Student: The target is a DUF1311 domain-containing protein from Escherichia, with this sequence: MKQIIEKALTVLLMIYAGSAAAEGKVNDLCHIGNRVDKLEITNYPQGYTSPVSIDEGRLNEIYKYKVEITDLDDKESKKIVELLQMDYAEQEENVTNLRWRVNITSYQNKKCDIYFDGFGLCGKINGENVCFRHNEMIRWIESHISVFLHSVNE

The starting binder is a nanobody: QVQLQESGGGLVQAGGSLRLSCTTSGFTSNIHSMSWFRQAPGEEREFVGAINLYSGRTDYADSVKGRFTISRDNAKNTFYLQMNSLKTEDTAVYYCAALEIDEGGGGRIEATIYWGQGTQVTVSS

The two are predicted to dock like this:
Amino acid sequence: MKQIIEKALTVLLMIYAGSAAAEGKVNDLCHIGNRVDKLEITNYPQGYTSPVSIDEGRLNEIYKYKVEITDLDDKESKKIVELLQMDYAEQEENVTNLRWRVNITSYQNKKCDIYFDGFGLCGKINGENVCFRHNEMIRWIESHISVFLHSVNE
Amino acid sequence: QVQLQESGGGLVQAGGSLRLSCTTSGFTSNIHSMSWFRQAPGEEREFVGAINLYSGRTDYADSVKGRFTISRDNAKNTFYLQMNSLKTEDTAVYYCAALEIDEGGGGRIEATIYWGQGTQVTVSS
Repeated sequence: MKQIIEKALTVLLMIYAGSAAAEGKVNDLCHIGNRVDKLEITNYPQGYTSPVSIDEGRLNEIYKYKVEITDLDDKESKKIVELLQMDYAEQEENVTNLRWRVNITSYQNKKCDIYFDGFGLCGKINGENVCFRHNEMIRWIESHISVFLHSVNE
Repeated sequence: QVQLQESGGGLVQAGGSLRLSCTTSGFTSNIHSMSWFRQAPGEEREFVGAINLYSGRTDYADSVKGRFTISRDNAKNTFYLQMNSLKTEDTAVYYCAALEIDEGGGGRIEATIYWGQGTQVTVSS
């Protein structure tokens, strides 16, 4: 019984990994160098409703919050570049429940647009539909800007 | 454009006091709050305290409550962090930050966070 379960789990992981396996690191699509100059975060919070799907265009029309962060130091810049090493897999279905946009500008003026659904499971990178294996970026953004945005909501 | 410059850092013995200044240029009526953060070597930047420029309310991290005070001098476009009863764990680079808010139509909030360059505070035992 244990050996049968392990074989079934191995087959399921191989099937799941096959659908997720070929892609790479987010920065392979973003092309952000070693230094980040600016972040712009756009958010339509989970508690807000939309009568239609939220694609890129709609998110940029209905957002509740847009936060620009400039003058990043070397440590913050390195952290963002590290977050861009998260794994992605392409998917064929259009991702339509976008709630986050993260626009990253490098020191050399290269730009990357990353969109996430509300839980950060899937999104878009420079127009490509993707899913993320382990998304630390939304958690990092929330932990680092929440003190600023908290006072605005009150 | 809002620009921030910290000053007043230095070496101080534990139990001592130090006052940091944050001088602003390009200050506008859209600046909602001013904040102080600090970053020790190998650590992430941590919140120290903030002042709301509309209400005058201050708020502080638990680790500094009762020891640190934020104040403002509107005539000089300068914000201060008075640090008393300093401990070795207060050693860090201290940054000021400004939160600019532009309330767009439809109830949306557009914000910009500006950072200063930082000033080193070292507390020796």

Numbering each chain sequentially, without an antibody scheme, how does the binder sit?

Tutor: Every structure and effect on binding here comes from computation, not experiment. The binder's CDR3 loop lies along a target strand, where the backbones of binder Ile109, Ala111 and Ile113 hydrogen-bond with target Lys64, Lys66, Glu68 and Thr70. Nearby, binder Phe37, Ala97, Leu99, Ile113 and Trp115 gather around Phe148 on a target helix. The binder's framework also reaches target Asp73, through a salt bridge from Arg45 and a hydrogen bond from Tyr95. This is our initial working design.

Student: Does tyrosine in place of His32, with serine in place of Glu110, make the binder less effective?

Tutor: Yes, far less effective, by prediction. In the working design, His32 in CDR1 grazes target Ser151, while Glu110 lies against target Tyr63 and hydrogen-bonds to it. The variant has no reliable placement. Serine may be too short to reach, or tyrosine too bulky, but their effects cannot be separated.

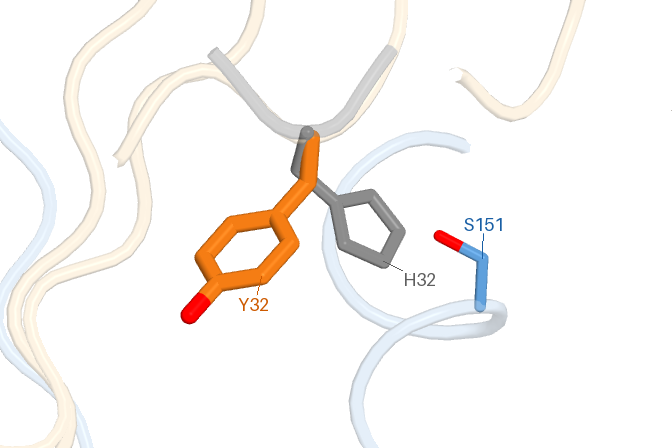
Tyrosine in place of His32, overlaid on the earlier pose, with the old side chain gray, the new one orange and target Ser151 blue. Dashes in these pictures mark polar contacts in a single prediction; some don't hold up in repeat predictions, and the text doesn't count them.

Student: What is the net effect of isoleucine in place of Ser35 and methionine in place of Ile109?

Tutor: A large predicted loss in binding. Ser35 only brushes target Phe148, whereas Ile109 rests against target Tyr65 and Val152. No convincing complex emerges with the pair. Flexible methionine might brace the strand less well, or the larger residue at 35 might crowd its neighbours.

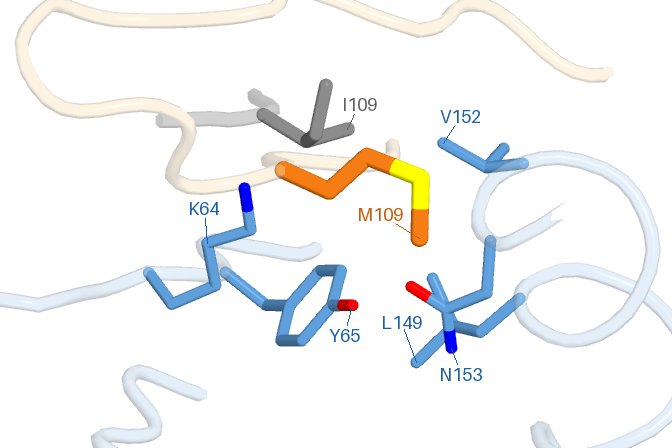
Methionine in place of Ile109, overlaid on the earlier pose near target Lys64, Tyr65 and Val152.

Student: How would you describe the impact of arginine in place of Glu103?

Tutor: Negligible, the prediction suggests. This CDR3 glutamate has no lasting target contact, and arginine only skims target Val152. Binder Ala111 gains contact with target Val67, while binder Gly107 loses its backbone hydrogen bond to target Lys64. These shifts may offset each other, and the working design stays unchanged.

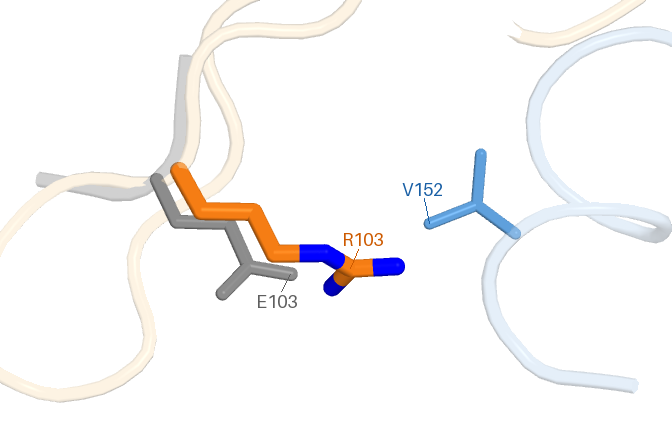
Arginine in place of Glu103, with target Val152.

Student: Do leucine in place of Ile109 and serine in place of Glu110 weaken binding?

Tutor: Yes, predicted binding is much weaker. The original pair contacts target Tyr63 through Lys66, as well as Val152, and the variant cannot be placed with confidence. Leucine matches isoleucine in size but branches farther from the backbone and favors strands less. That could matter, as could shortening the side chain that meets target Tyr63.

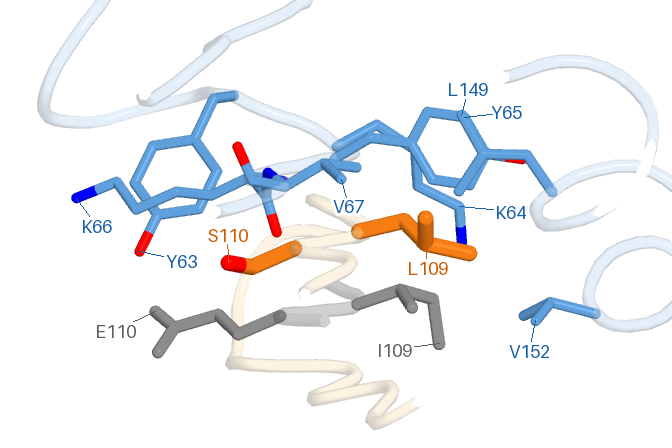
Leucine in place of Ile109 and serine in place of Glu110, overlaid on the earlier pose near target Tyr63, Tyr65 and Val152.

Student: What is the net result of glutamate in place of Ile109 and serine in place of Ile113?

Tutor: A large loss in computed binding, with no dependable pose. Both isoleucines supply nonpolar packing, Ile109 against target Tyr65 and Val152, and Ile113 against target Val67 and Phe148. A charged side chain and a small polar one probably cover those surfaces poorly.

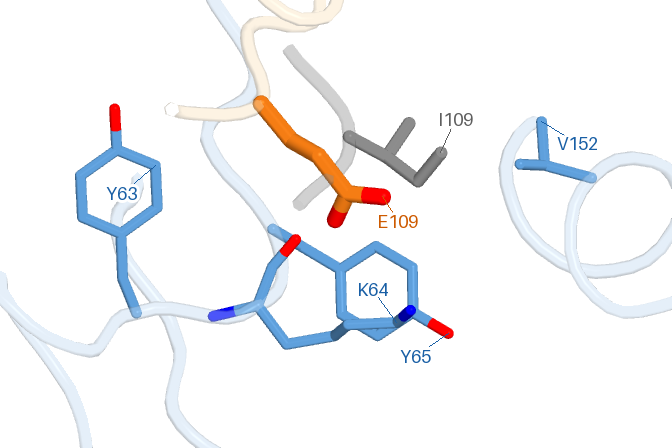
Glutamate in place of Ile109, overlaid on the earlier pose near target Tyr65 and Val152.

Student: What impact does arginine in place of Ile113 have by itself?

Tutor: Strongly negative, by prediction. Isoleucine fits against target Val67 and Phe148 while its backbone pairs with target Glu68 and Thr70. With arginine, the binder's placement becomes uncertain. Burying a long, charged side chain costs favorable interactions with water, so I infer that this site prefers a compact hydrophobic residue.

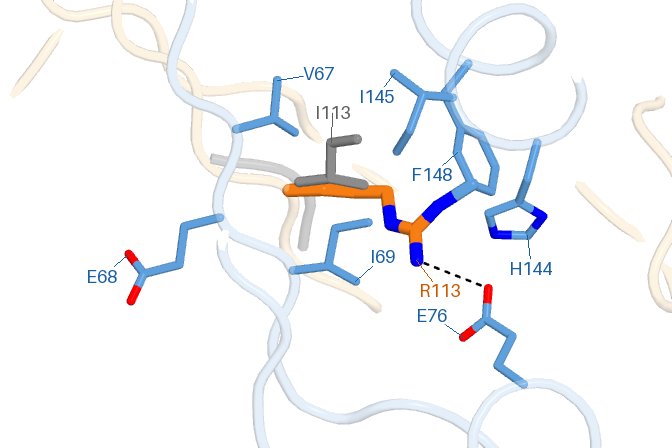
Arginine in place of Ile113, with target Val67, Glu68, Ile69 and Phe148.

Student: Do tyrosine in place of His32 and isoleucine in place of Glu110 render the binder less effective?

Tutor: Yes, it is expected to be far less effective, and no trustworthy pose remains. Isoleucine cannot reproduce glutamate's side-chain hydrogen bond to target Tyr63. However, tyrosine again replaces the histidine beside target Ser151, so the loss cannot be assigned to position 110 alone.

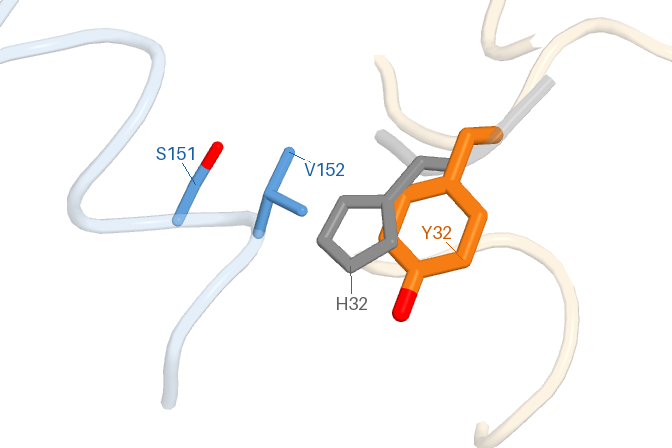
Tyrosine in place of His32, with target Ser151 and Val152.

Student: What is the net effect of giving the working design just aspartate in place of Ile109?

Tutor: A large predicted loss. This replacement alone leaves the binder without a well-defined position. Aspartate is short, charged and a poor strand former, so it plausibly undermines both the packing against target Tyr65 and Val152 and the backbone pairing with target Lys64 and Lys66.

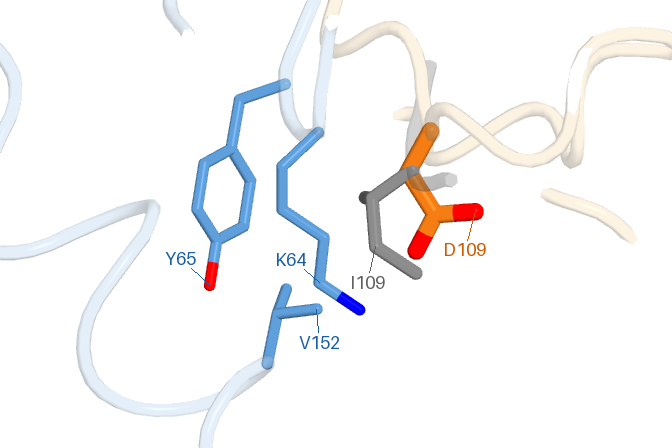
Aspartate in place of Ile109, overlaid on the earlier pose near target Lys64, Tyr65 and Val152.

Student: How would you rate arginine in place of Ile109 together with isoleucine in place of Thr112?

Tutor: Strongly negative for modelled binding. Thr112 originally leans on target Glu68, and the variant's contacts are too uncertain to read. Given the aspartate result, I suspect that charge of either sign suits the surface beside target Val152 poorly, though arginine's effect is not isolated here.

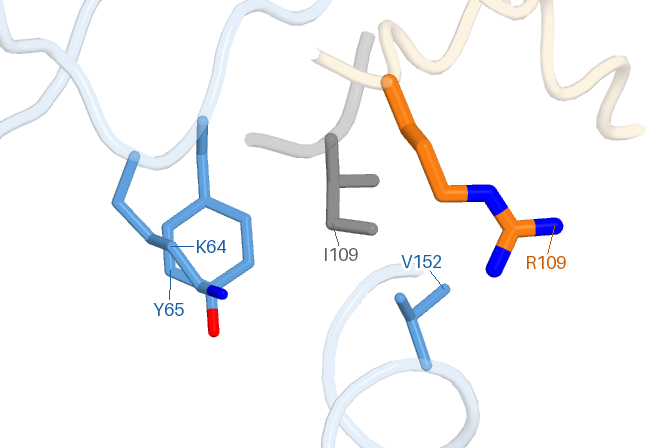
Arginine in place of Ile109, overlaid on the earlier pose near target Lys64, Tyr65 and Val152.

Student: Is the binder less effective with asparagine in place of Ala111 and lysine in place of Thr112?

Tutor: Yes, far less, according to the prediction. Ala111 sits mid-strand, pairing its backbone with target Lys66 and Glu68. Lysine might seem a natural partner for that glutamate, yet no credible complex results. Polar asparagine may suit the neighbourhood of target Val67 badly, although either replacement could be responsible.

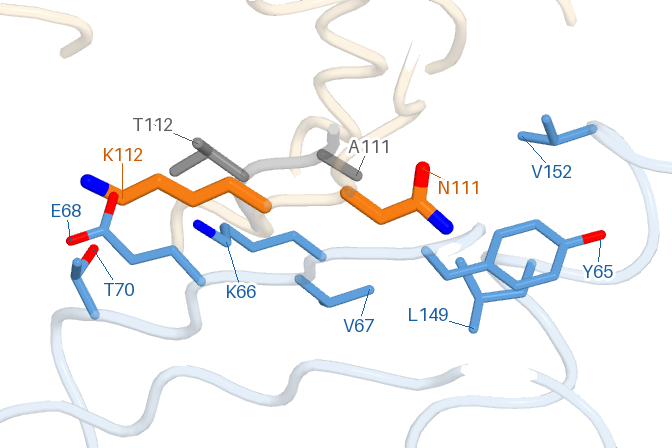
Asparagine in place of Ala111 and lysine in place of Thr112, overlaid on the earlier pose near target Lys66, Val67 and Glu68.

Student: What net change follows from phenylalanine in place of Arg57 and valine in place of Ile101?

Tutor: Essentially none in predicted binding. Arg57 in CDR2 has no steady partner, whereas phenylalanine rests on target Glu154. Meanwhile, the shorter valine makes lighter contact with target Val152, and binder Gly107 loses its hydrogen bond to target Lys64. Gains and losses may cancel, and the variant is set aside.

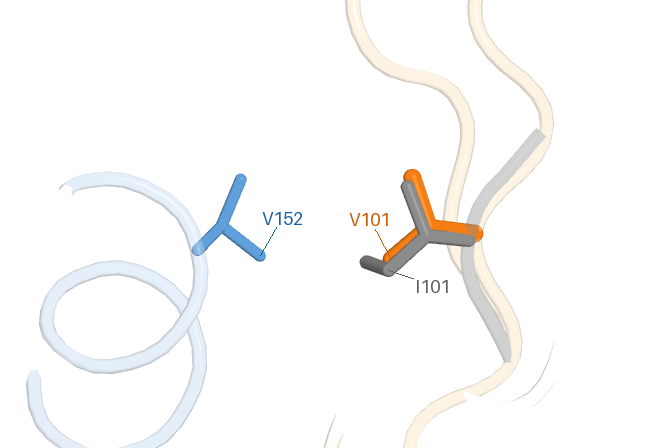
Valine in place of Ile101, with target Val152.

Student: How would you describe the impact of isoleucine in place of Arg108?

Tutor: Sharply negative, as computed. Arg108 in CDR3 hydrogen-bonds to the backbone of target Glu61 and lies against target Tyr63. With isoleucine, no clear binding arrangement is found. This position seems to need arginine's reach and polar tip, which a short hydrophobic side chain cannot supply.

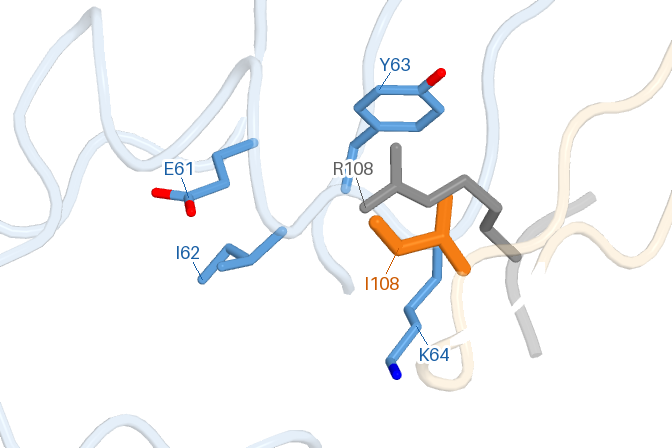
Isoleucine in place of Arg108, with target Glu61, Ile62, Tyr63 and Lys64.

Student: Do tyrosine in place of His32 and leucine in place of Ile109 reduce binding?

Tutor: Yes, predicted binding drops steeply. Without a reliable pose, the old contacts with target Ser151, Tyr65 and Val152 cannot be followed. Every pairing among binder Tyr32, Leu109 and Ser110 fares badly, so no single one of those replacements accounts for all the losses.

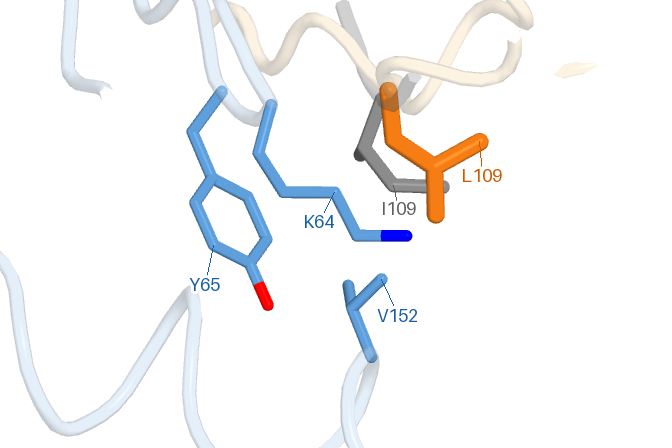
Leucine in place of Ile109, overlaid on the earlier pose near target Lys64, Tyr65 and Val152.

Student: What is the net effect of methionine in place of Ala111?

Tutor: A net gain in predicted binding. Methionine keeps the backbone hydrogen bonds to target Lys66 and Glu68 and adds packing against target Val67, Leu149 and Val152. It appears to fill a hydrophobic space between strand and helix that alanine leaves open. Although binder Ala97 loses contact with target Phe148, Met111 enters the working design.

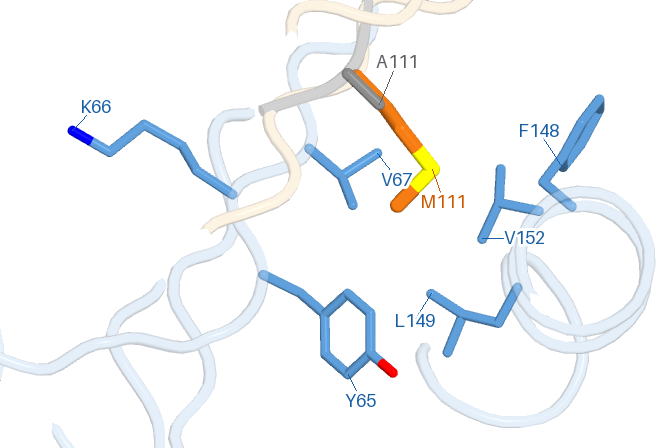
Methionine in place of Ala111, with target Val67, Leu149 and Val152.

Student: On that background, what impact comes from arginine in place of Glu103 and isoleucine in place of Thr112?

Tutor: A positive one, by prediction, and both are carried forward. Arg103 hydrogen-bonds to the backbone of target Val152, where glutamate has no stable contact. Ile112 rests against target Glu68 as threonine does, and might steady the strand. Arginine alone is neutral in the starting design, so the gain could reflect Ile112, the presence of Met111, or their combination with arginine.

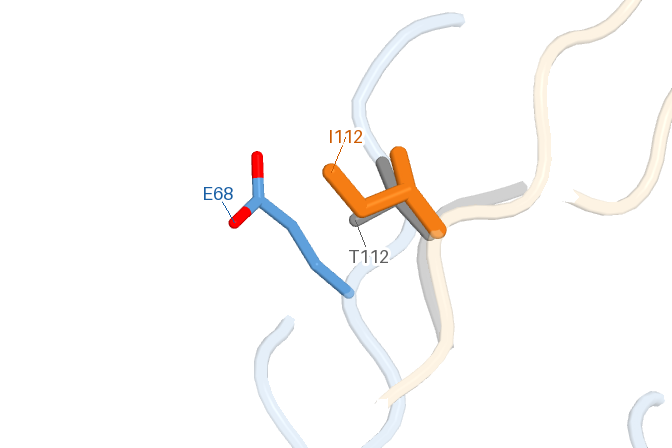
Isoleucine in place of Thr112, with target Glu68.

Student: Do glycine in place of Ser35 and methionine in place of Arg103 make this working design less effective?

Tutor: Yes, much less effective in the prediction, with no settled pose. Methionine cannot donate arginine's hydrogen bond to target Val152, and glycine might loosen the binder near target Phe148. The starting design docks without that hydrogen bond, so the contacts do not fully explain so large a drop.

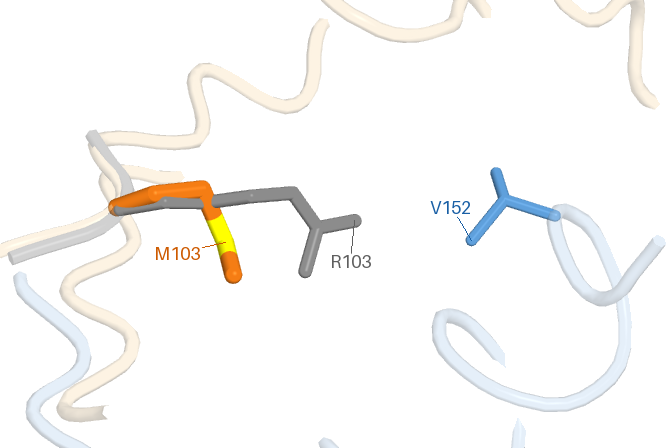
Methionine in place of Arg103, with target Val152.

Student: What is the net result of valine in place of His32 and lysine in place of Leu99?

Tutor: A large loss in expected binding. In the working design, His32 now sits against target Ser151, and Leu99 helps enclose target Phe148. The variant's placement is unresolved. Lysine would bring charge into a hydrophobic cluster, a plausible cause, although losing histidine may contribute.

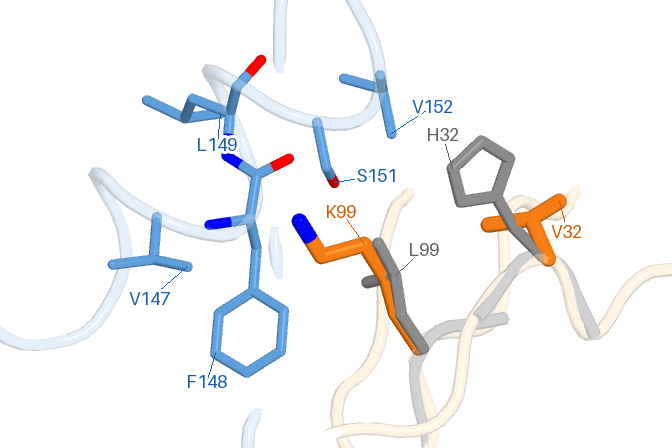
Lysine in place of Leu99 and valine in place of His32, overlaid on the earlier pose near target Phe148 and Ser151.

Student: How would you describe the impact of valine in place of Ile101 and leucine in place of Ile113?

Tutor: Positive for predicted binding, and both join the working design. Ile101 by now only grazes target Val152, whereas valine nestles against it. Leu113 keeps the backbone pairing with target Glu68 and the packing against target Ile69 and Phe148, but gives up target Val67. Binder Glu110 also loses its packing against target Tyr63. A subtly better fit is possible, but these contacts do not clearly explain the gain, and neither replacement is isolated.

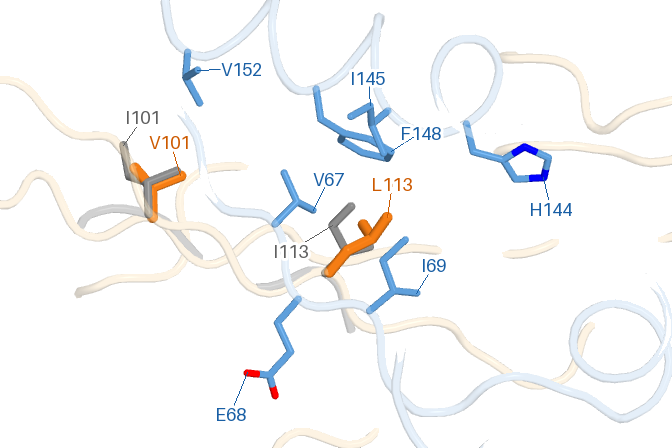
Leucine in place of Ile113 and valine in place of Ile101, with target Glu68, Ile69, Phe148 and Val152.

Student: Which design comes out best overall?

Tutor: The one carrying Val101, Arg103, Met111, Ile112 and Leu113, which is predicted to bind far better than the start and has a confidently modelled interface: QVQLQESGGGLVQAGGSLRLSCTTSGFTSNIHSMSWFRQAPGEEREFVGAINLYSGRTDYADSVKGRFTISRDNAKNTFYLQMNSLKTEDTAVYYCAALEVDRGGGGRIEMILYWGQGTQVTVSS

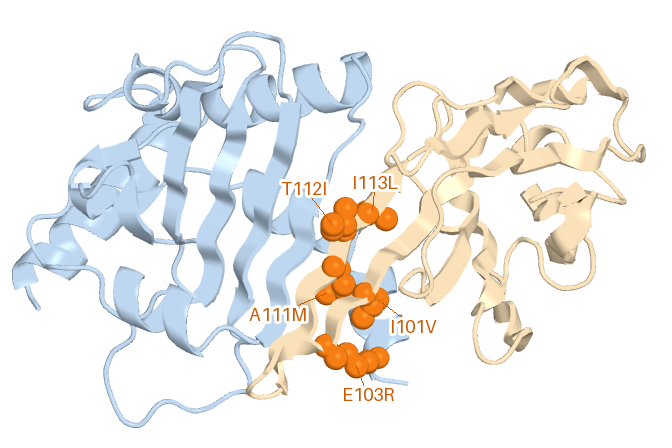
The final complex, with the target pale blue, the binder pale orange and side chains that differ from the start as orange spheres.

Student: So what does this target want from a binder?

Tutor: The predictions favor a CDR3 strand that pairs with target Lys64, Lys66 and Glu68 and presents hydrophobic side chains at alternating positions: isoleucine at 109, methionine at 111, and leucine or isoleucine at 113. Met111, reaching target Val67, Leu149 and Val152, is the one gain traced to a single replacement.

Around target Val147 and Phe148, they favor the binder's nonpolar Phe37, Phe47, Leu99 and Trp115, with Val101 against target Val152 and His32 against target Ser151. Polar contacts complete the site. Binder Arg108 bonds to the backbone of target Glu61, Arg103 to that of target Val152, Glu110 to target Tyr63 and Tyr95 to target Asp73, while Arg45 now forms its salt bridge with target Glu76.

The clearest things to avoid are aspartate at binder position 109, arginine at 113 and isoleucine at 108. Other replacements for Ile109, asparagine at 111, charge at 99, and changes to His32, Ser35 or Glu110 also look unfavorable, though that evidence comes only from paired replacements.